Side-chain changes in a nanobody designed against 4a-hydroxytetrahydrobiopterin dehydratase

The target is 4a-hydroxytetrahydrobiopterin dehydratase: MDGLRDKKCVPCNLKELRPMTEDAAHTLMPQVSEWNLVKEDGIFKLKRTWKVKTFTKGLEFFKIVADLAESEGHHPDLHLVGWNNVTIEIWTHAVGGLTENDFILAAKIDKLNVNDLLRRKPSD

The starting nanobody, numbered sequentially along its chain like the target, is: EVQLLESGGGEVQPGGSLRLSCAASGFTISNTAMSWYRQAPGKQREWVSVITSGGSTRYAESVKGRFTISRDNAKNTLYLQMSSLRAEDTAVYYCTSTKRSPGSTFTYKAYWGQGTLVTVKP

This is the structural model for those sequences.
């Protein structure tokens, strides 16, 4: 199994009518380790935050993400707050939770070449 | 501070056995999913095995029947017992875990260890 970023988001769960289990989500988290698994109002989501150089660089970031999302047919929630804080949340509205597509999209976002748009990531 | 420290790697002959350990600190492993991944020279990292918080185990097809994942909650340590080792098992082996973020009931993040090298030589 080569990992999520090499897969394509498809209606690959057309027969699946419910969100993935918490255990299944935890199993996939190492492949998207920059993301947080969060539960908000009973809904599991993937959430990641970046700090961009400028407000307009944040919009450029969103355009790149939007192009990817359109090509995959799977769309995240995009938040730009406080002029340079970008938050992306990924979940599957049709099932009210997470599907493999959410993880595939997160992994592909992680591979985007956007470093020129970002402030330097703080050391952990 | 979350840390995962792998050990037990080394050189072994084909058909041999090794037990890898992953000592966790900064959290208790009994309530988390933990996994092993490996990366052979020149290849992408691949999943090897997982043990869920409930204790269920799963294995990649390439290692099924030869590798056993387990954990010892008293020692806060994850294990990978490897047997019938083959040249294709040569890789750096990584331990991973998810952990709830401090001060949060419902936020989890994945962590990786630094890895331990396993070399299977004729």
């Amino acid at each position: 199994m080569d990992g999520l970023r090499d897969k394509k988001c498809v209606p690959c769960n057309l027969k699946e009518l419910r969100p993935m289990t918490e255990d299944a989500a935890h199993t996939l988290m190492p492949q998207v380790s920059e993301w947080n698994l969060v539960k908000e109002d009973g809904i599991f989501k993937l959430k990641r935050t970046w700090k961009v150089k400028t407000f307009t660089k944040g919009l450029e970031f969103f355009k790149i993400v939007a192009d990817l999302a359109e090509s995959e047919g799977h769309h995240p929630d995009l938040h730009l707050v406080g002029w340079n804080n970008v938050t992306i949340e990924i979940w599957t509205h049709a099932v009210g939770g997470l599907t493999e597509n959410d993880f595939i999209l997160a992994a592909k976002i992680d591979k985007l070449n956007v470093n020129d748009l970002l402030r330097r990531k703080p050391s952990d | 501070e979350v840390q995962l420290l792998e050990s037990g790697g080394g050189e072994v002959q084909p058909g041999g056995s090794l037990r890898l350990s992953c000592a966790a600190s900064g959290f208790t492993i009994s309530n988390t999913a933990m996994s092993w991944y490996r990366q052979a020279p020149g290849k992408q990292r691949e999943w090897v095995s997982v043990i869920t918080s409930g204790g269920s185990t799963r294995y990649a097809e390439s290692v099924k029947g030869r590798f056993t994942i387990s954990r010892d909650n008293a020692k806060n340590t994850l294990y990978l017992q490897m047997s019938s080792l083959r040249a294709e098992d040569t890789a750096v082996y990584y331990c991973t875990s998810t952990k709830r973020s401090p001060g949060s009931t419902f936020t989890y993040k994945a962590y990786w260890g630094q890895g331990t090298l396993v070399t299977v030589k004729p």

Every structure and outcome described here is a model's prediction, and none comes from an experiment.

Problem: What happens when Tyr108Asn puts a small amide in place of an aromatic ring in the binder's CDR3?

Solution: The candidate is a far poorer predicted binder than the starting design, which remains the current lead. Tyr108 lies against the target's His26 and Leu37, and its backbone hydrogen-bonds to that of Leu37, in a strand. With asparagine, the model finds no reliable placement for the binder. The short side chain probably cannot supply the packing that supports this backbone pairing.

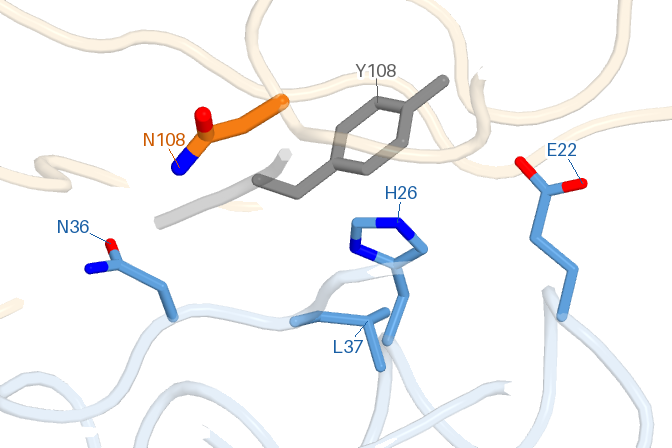
Tyr108Asn near target Glu22, His26, Asn36 and Leu37, with the old side chain gray, the new one orange and target residues blue. These views use one predicted model apiece and draw its polar contacts as dashes; only those that persist from model to model count as bonds in the text.

Problem: How does Ser101Arg, which brings a long, positive side chain into CDR3, compare with the current lead?

Solution: By the model, it is about as likely to bind, and the change is not kept. Serine only grazes the target's Asn36, whereas arginine hydrogen-bonds to it. The binder's Thr98 also moves its hydrogen bond from the side chain of target His26 to the backbone. The added bond may merely replace one with water.

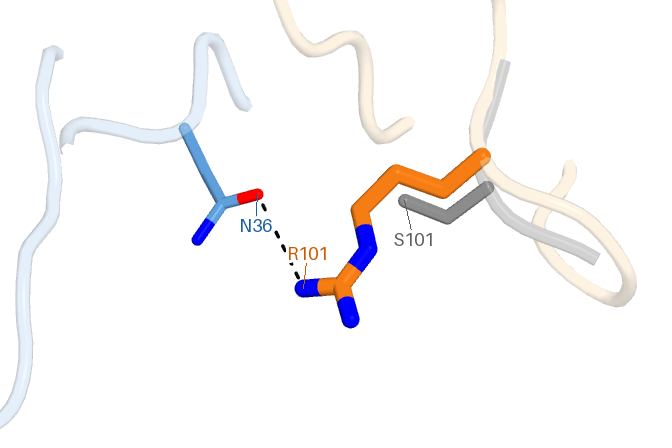
Ser101Arg beside target Asn36.

Problem: Lys109His exchanges a flexible CDR3 amine for a shorter imidazole. What follows?

Solution: Binding becomes far less likely, by the model, and the current lead stands. Lys109 donates a hydrogen bond to the backbone of Ser33, in a target loop, while the histidine candidate has no dependable bound arrangement. Histidine may lack the reach or charge for this spot, though that bond alone hardly explains so large a drop.

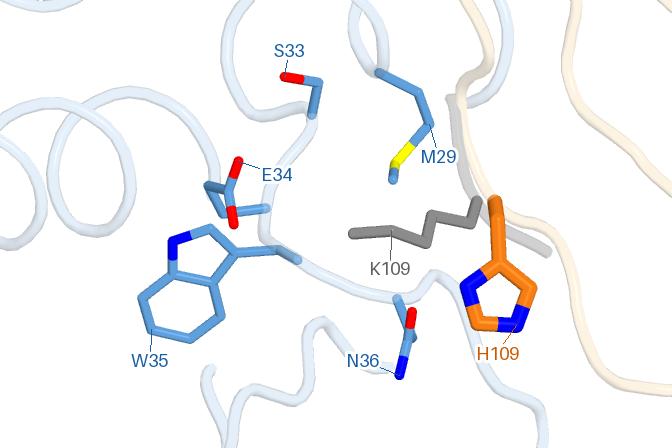
Lys109His among target Met29, Ser33, Trp35 and Asn36.

Problem: What does a short acidic side chain do in CDR3, as Tyr108Asp?

Solution: It makes a much poorer predicted binder, so tyrosine stays. Where tyrosine rests on the target's His26 and Leu37, aspartate leaves the model unsure how the proteins meet. Like asparagine, it offers little packing surface, and its charge may be unwelcome near the target's Glu22.

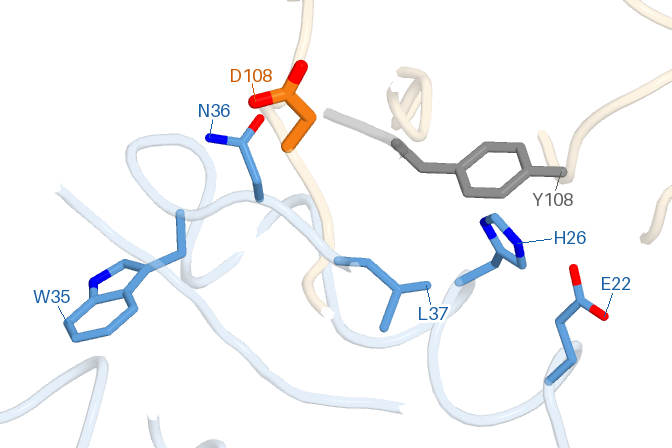
Tyr108Asp, overlaid on the earlier design's pose, with target Glu22, His26 and Leu37.

Problem: Phe106Asn trades another CDR3 ring for a small amide. How does this candidate fare?

Solution: It is a better predicted binder and becomes the current lead. Phe106 leans on the target's strand residue Lys39 and pairs with it backbone to backbone. Asparagine keeps the pairing and replaces the packing with a side-chain hydrogen bond to the Lys39 backbone, plausibly securing CDR3 along the strand.

Elsewhere, the binder's Gln44 gains a hydrogen bond to target Arg5, and its Tyr108 reaches target Phe44. Binder Thr98 switches its bond from the side chain of target His26 to the backbone. These adjustments may also contribute.

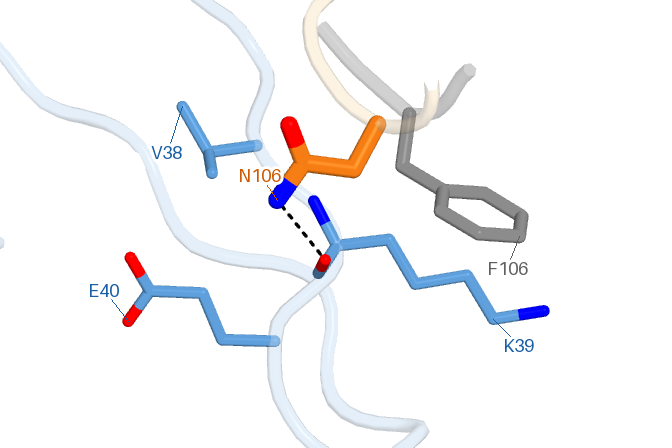
Phe106Asn alongside target Val38, Lys39 and Glu40.

Problem: With Asn106 carried forward, what comes of Thr98Trp, a large ring near the start of CDR3?

Solution: This candidate is far less likely to bind, by the model, and is set aside. Thr98 fits against His26 and Met29 on a target helix and hydrogen-bonds to the His26 backbone. Tryptophan instead contacts target Met29 and Ser33, and the binder shifts position.

New contacts form with target His26 and Pro30, but the binder's Tyr37 loses its packing on target Gln31, and the hydrogen bonds to target Arg5 and Asp23 disappear. The ring seems too bulky for the original fit.

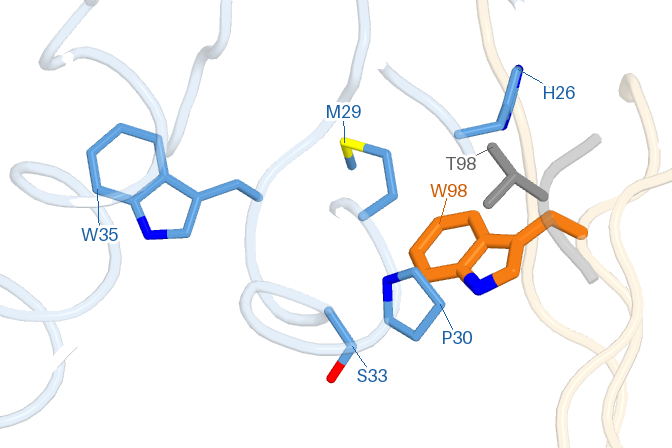
Thr98Trp with target His26, Met29, Pro30 and Ser33.

Problem: In CDR2, what is the effect of trimming a side chain to a methyl group with Thr52Ala?

Solution: Predicted binding is essentially unchanged, and the current lead keeps threonine. Thr52 sits against Asp23 on the target helix, which alanine scarcely reaches. That contact apparently contributes little.

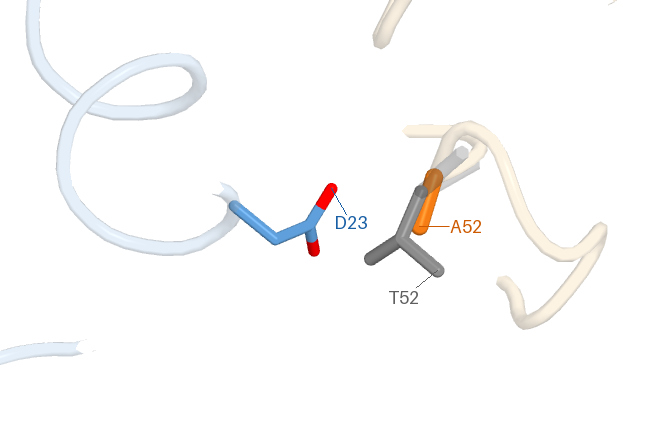
Thr52Ala next to target Asp23.

Problem: Gly54His adds a ring where CDR2 has no side chain. Where does that leave the candidate?

Solution: It is about level with the current lead as a predicted binder, and glycine stays. Both residues make only glancing contact with the target's Asp23, so the ring appears to find neither a partner nor an obstacle.

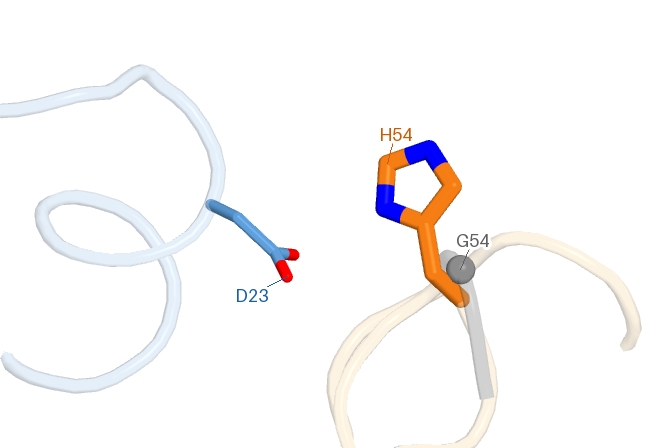
Gly54His near target Asp23.

Problem: How does the model respond to Thr96Leu, a larger, more hydrophobic residue at the base of CDR3?

Solution: It rates the candidate far less likely to bind, and the change is dropped. Thr96 nestles against the target's Pro30, but with leucine no convincing complex emerges. Although proline is a reasonable nonpolar partner, there may be too little room here for a longer side chain.

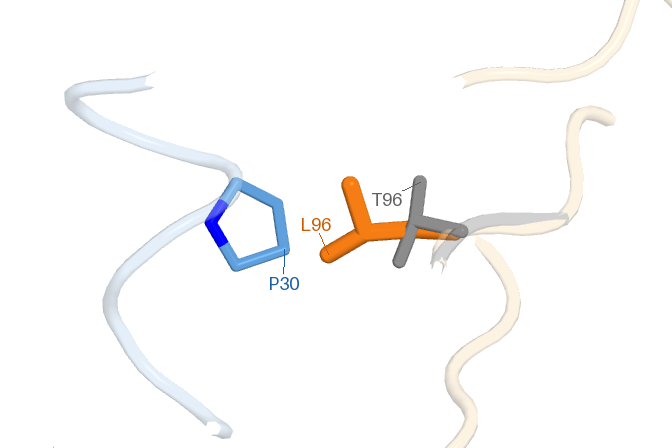
Thr96Leu, superimposed on the earlier design's pose, beside target Pro30.

Problem: What about Ser101Ile, which puts a branched hydrocarbon in CDR3?

Solution: The result is a better predicted binder, which takes over as the current lead. Ser101 has no consistent target contact in the previous lead, and isoleucine only brushes the target's Asn36. Meanwhile, binder Thr52 loses its packing against target Asp23. These contacts do not explain the gain. Isoleucine might favor a useful loop shape, but that is conjecture.

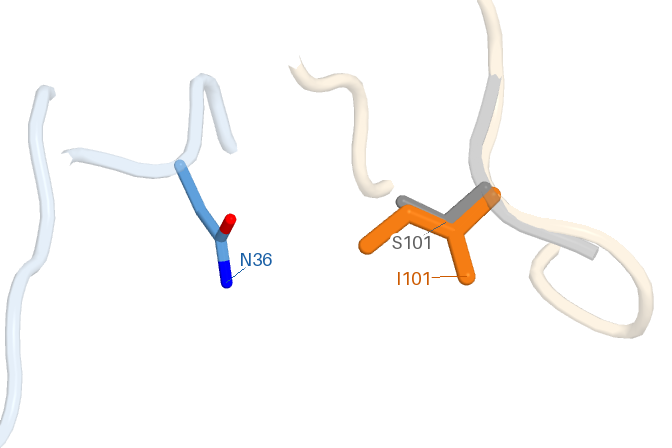
Ser101Ile beside target Asn36.

Problem: How does Thr96Leu fare in a binder that carries both Ile101 and Asn106?

Solution: Once again it gives a far poorer predicted binder, and threonine is retained. The fit of Thr96 against target Pro30 gives way to a complex the model cannot place with confidence. The same result in both backgrounds suggests a local constraint, perhaps of size or shape.

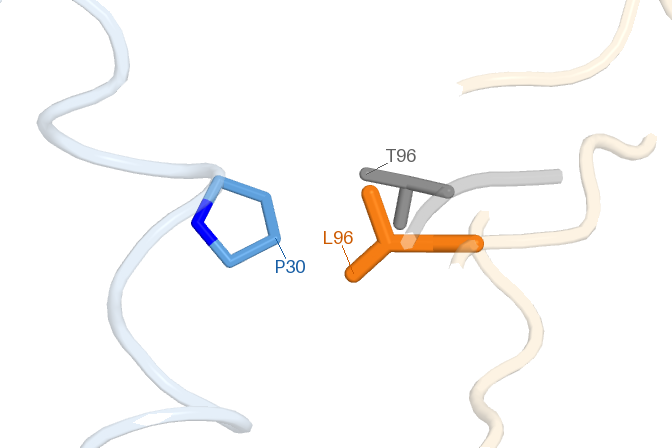
Thr96Leu with target Pro30.

Problem: Ser53Asp introduces a negative charge into CDR2. What is the outcome?

Solution: The candidate is neither more nor less likely to bind, by the model, and serine stays. Ser53 hydrogen-bonds to the target's Asp23. Aspartate hardly contacts that residue, while binder Thr52 settles back against it. One might expect the acids to repel, but this patch may be exposed and adaptable enough to keep them apart.

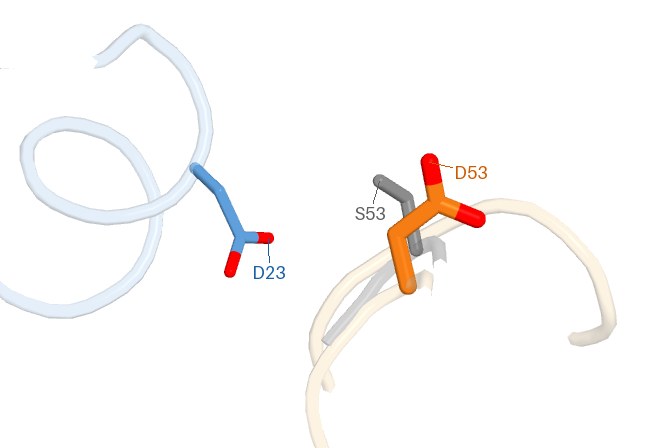
Ser53Asp near target Asp23.

Problem: Asn106Gln keeps the CDR3 amide and lengthens its tether by one carbon. How does it compare?

Solution: Glutamine makes a poorer predicted binder, so the current lead holds. There, Asn106 packs against the target's Lys39 and hydrogen-bonds to its backbone through both main chain and side chain. Glutamine preserves the packing and main-chain bond but loses the side-chain bond, probably because its amide extends too far. Binder Thr52 regains contact with target Asp23 without making up the difference.

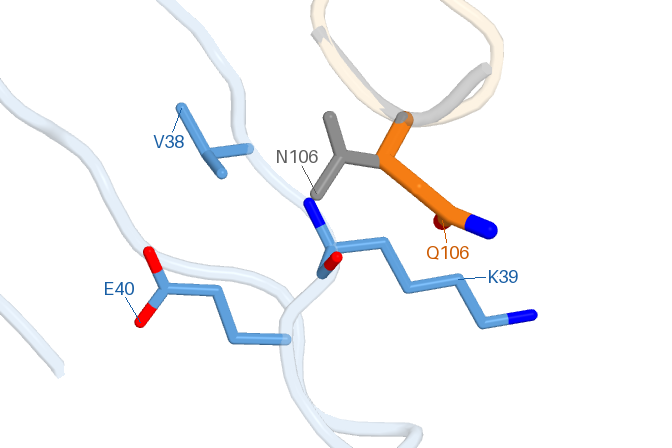
Asn106Gln alongside target Val38, Lys39 and Glu40.

Problem: What happens when Tyr108Pro constrains the CDR3 backbone?

Solution: By the model, the candidate is much less likely to bind, and it is not carried forward. Tyr108 now contacts the target's His26, Leu37 and Phe44 and pairs with the Leu37 backbone. The proline candidate has no trustworthy bound position. Proline lacks both the broad ring and a backbone amide hydrogen, so it plausibly disrupts packing and pairing together.

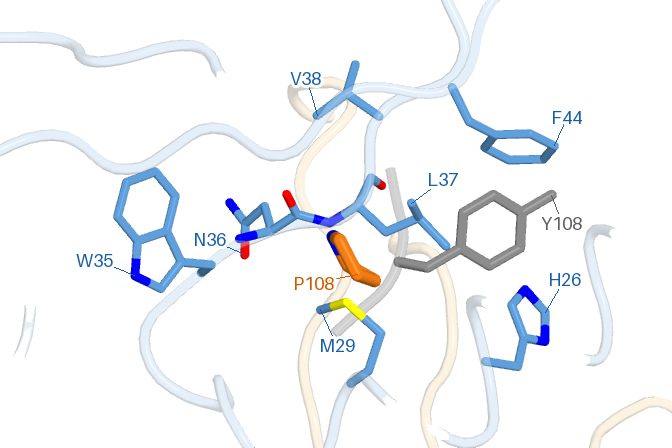
Tyr108Pro, laid over the earlier design's pose, amid target His26, Leu37 and Phe44.

Problem: And Tyr108Arg, with a long, positively charged side chain at the same position?

Solution: This is a poorer predicted binder, though the drop is smaller than with proline, and tyrosine stays. Arginine keeps the packing on target His26 and Leu37 and the backbone pairing, and it adds a salt bridge to target Glu22. Binder Lys109 also bonds to the backbone of target Ser33.

However, contact with target Phe44 is lost, as is the packing of binder Asn106 on target Lys39. Arginine's length and flat tip seem to stand in only partly for an aromatic ring.

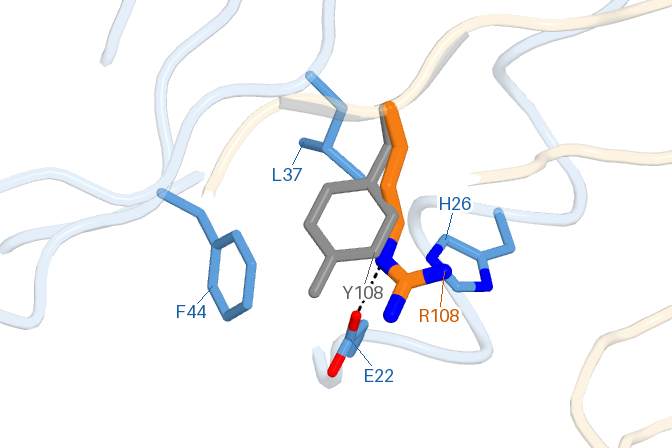
Tyr108Arg with target Glu22, His26, Leu37 and Phe44.

Problem: What does the opposite charge do there, as Tyr108Glu?

Solution: A far poorer predicted binder results, leaving the current lead in place. Tyrosine's contacts with target His26, Leu37 and Phe44 give way to an uncertain complex. Glutamate is longer than aspartate but still offers little nonpolar surface, and the target's Glu22, which pairs with arginine, may repel it.

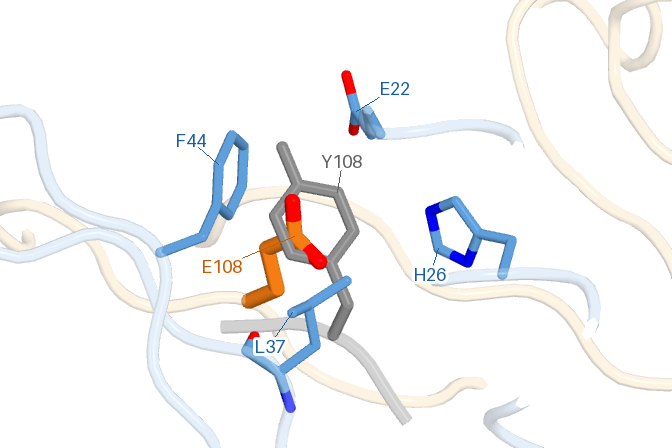
Tyr108Glu among target Glu22, His26, Leu37 and Phe44.

Problem: How does a polar ring compare with the CDR3 amide in Asn106His?

Solution: The model finds this candidate less likely to bind, and asparagine is kept. Histidine retains the packing and backbone pairing with target Lys39 but lacks asparagine's side-chain bond to that backbone. The binder's Tyr108 and Lys109 gain hydrogen bonds to target Glu22 and the Ser33 backbone, respectively, while its Tyr37 loses one to target Gln31. Phenylalanine, glutamine and histidine all miss the same bond at position 106, which suggests that it underlies asparagine's advantage.

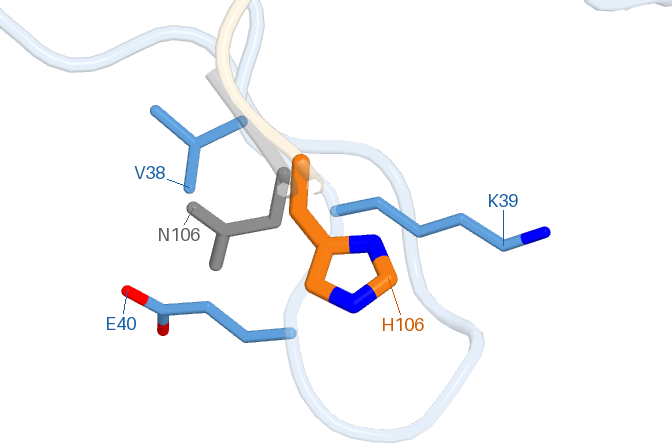
Asn106His alongside target Val38, Lys39 and Glu40.

The best design overall carries Phe106Asn and Ser101Ile, and it is a far better predicted binder than the start: EVQLLESGGGEVQPGGSLRLSCAASGFTISNTAMSWYRQAPGKQREWVSVITSGGSTRYAESVKGRFTISRDNAKNTLYLQMSSLRAEDTAVYYCTSTKRIPGSTNTYKAYWGQGTLVTVKP

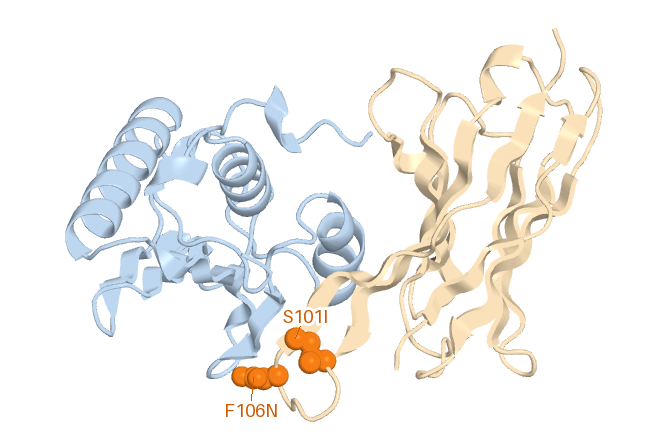
The final complex, with the target pale blue, the binder pale orange and the Ser101Ile and Phe106Asn side chains as orange spheres.

The predictions favor a binder whose CDR3 pairs with the target strand at Leu37 and Lys39. Binder position 108 does best with tyrosine, whose ring covers target His26, Leu37 and Phe44. Arginine is an inferior substitute, and asparagine, the acids and proline do far worse. Position 106 favors asparagine, whose short amide can bond to the target backbone. Between them, Thr107 rests on target Asn36 and Val38.

Against the target helix, the predictions favor compact threonines at binder positions 96 and 98, and argue against leucine at the first and tryptophan at the second. The binder's Tyr37, Ala110 and Trp112 also gather around target Pro30, its Val50 meets target Thr27, and its Arg45 and Trp47 engage target Asp2 and Met1, although no candidate tests these positions.

Isoleucine is favored at binder position 101 and histidine is best avoided at 109, for reasons the contacts leave unclear, since Lys109 has no steady bond to the target in the final design. CDR2 positions 52, 53 and 54 tolerate the changes tried, so the predictions allow the most freedom near the target's Asp23.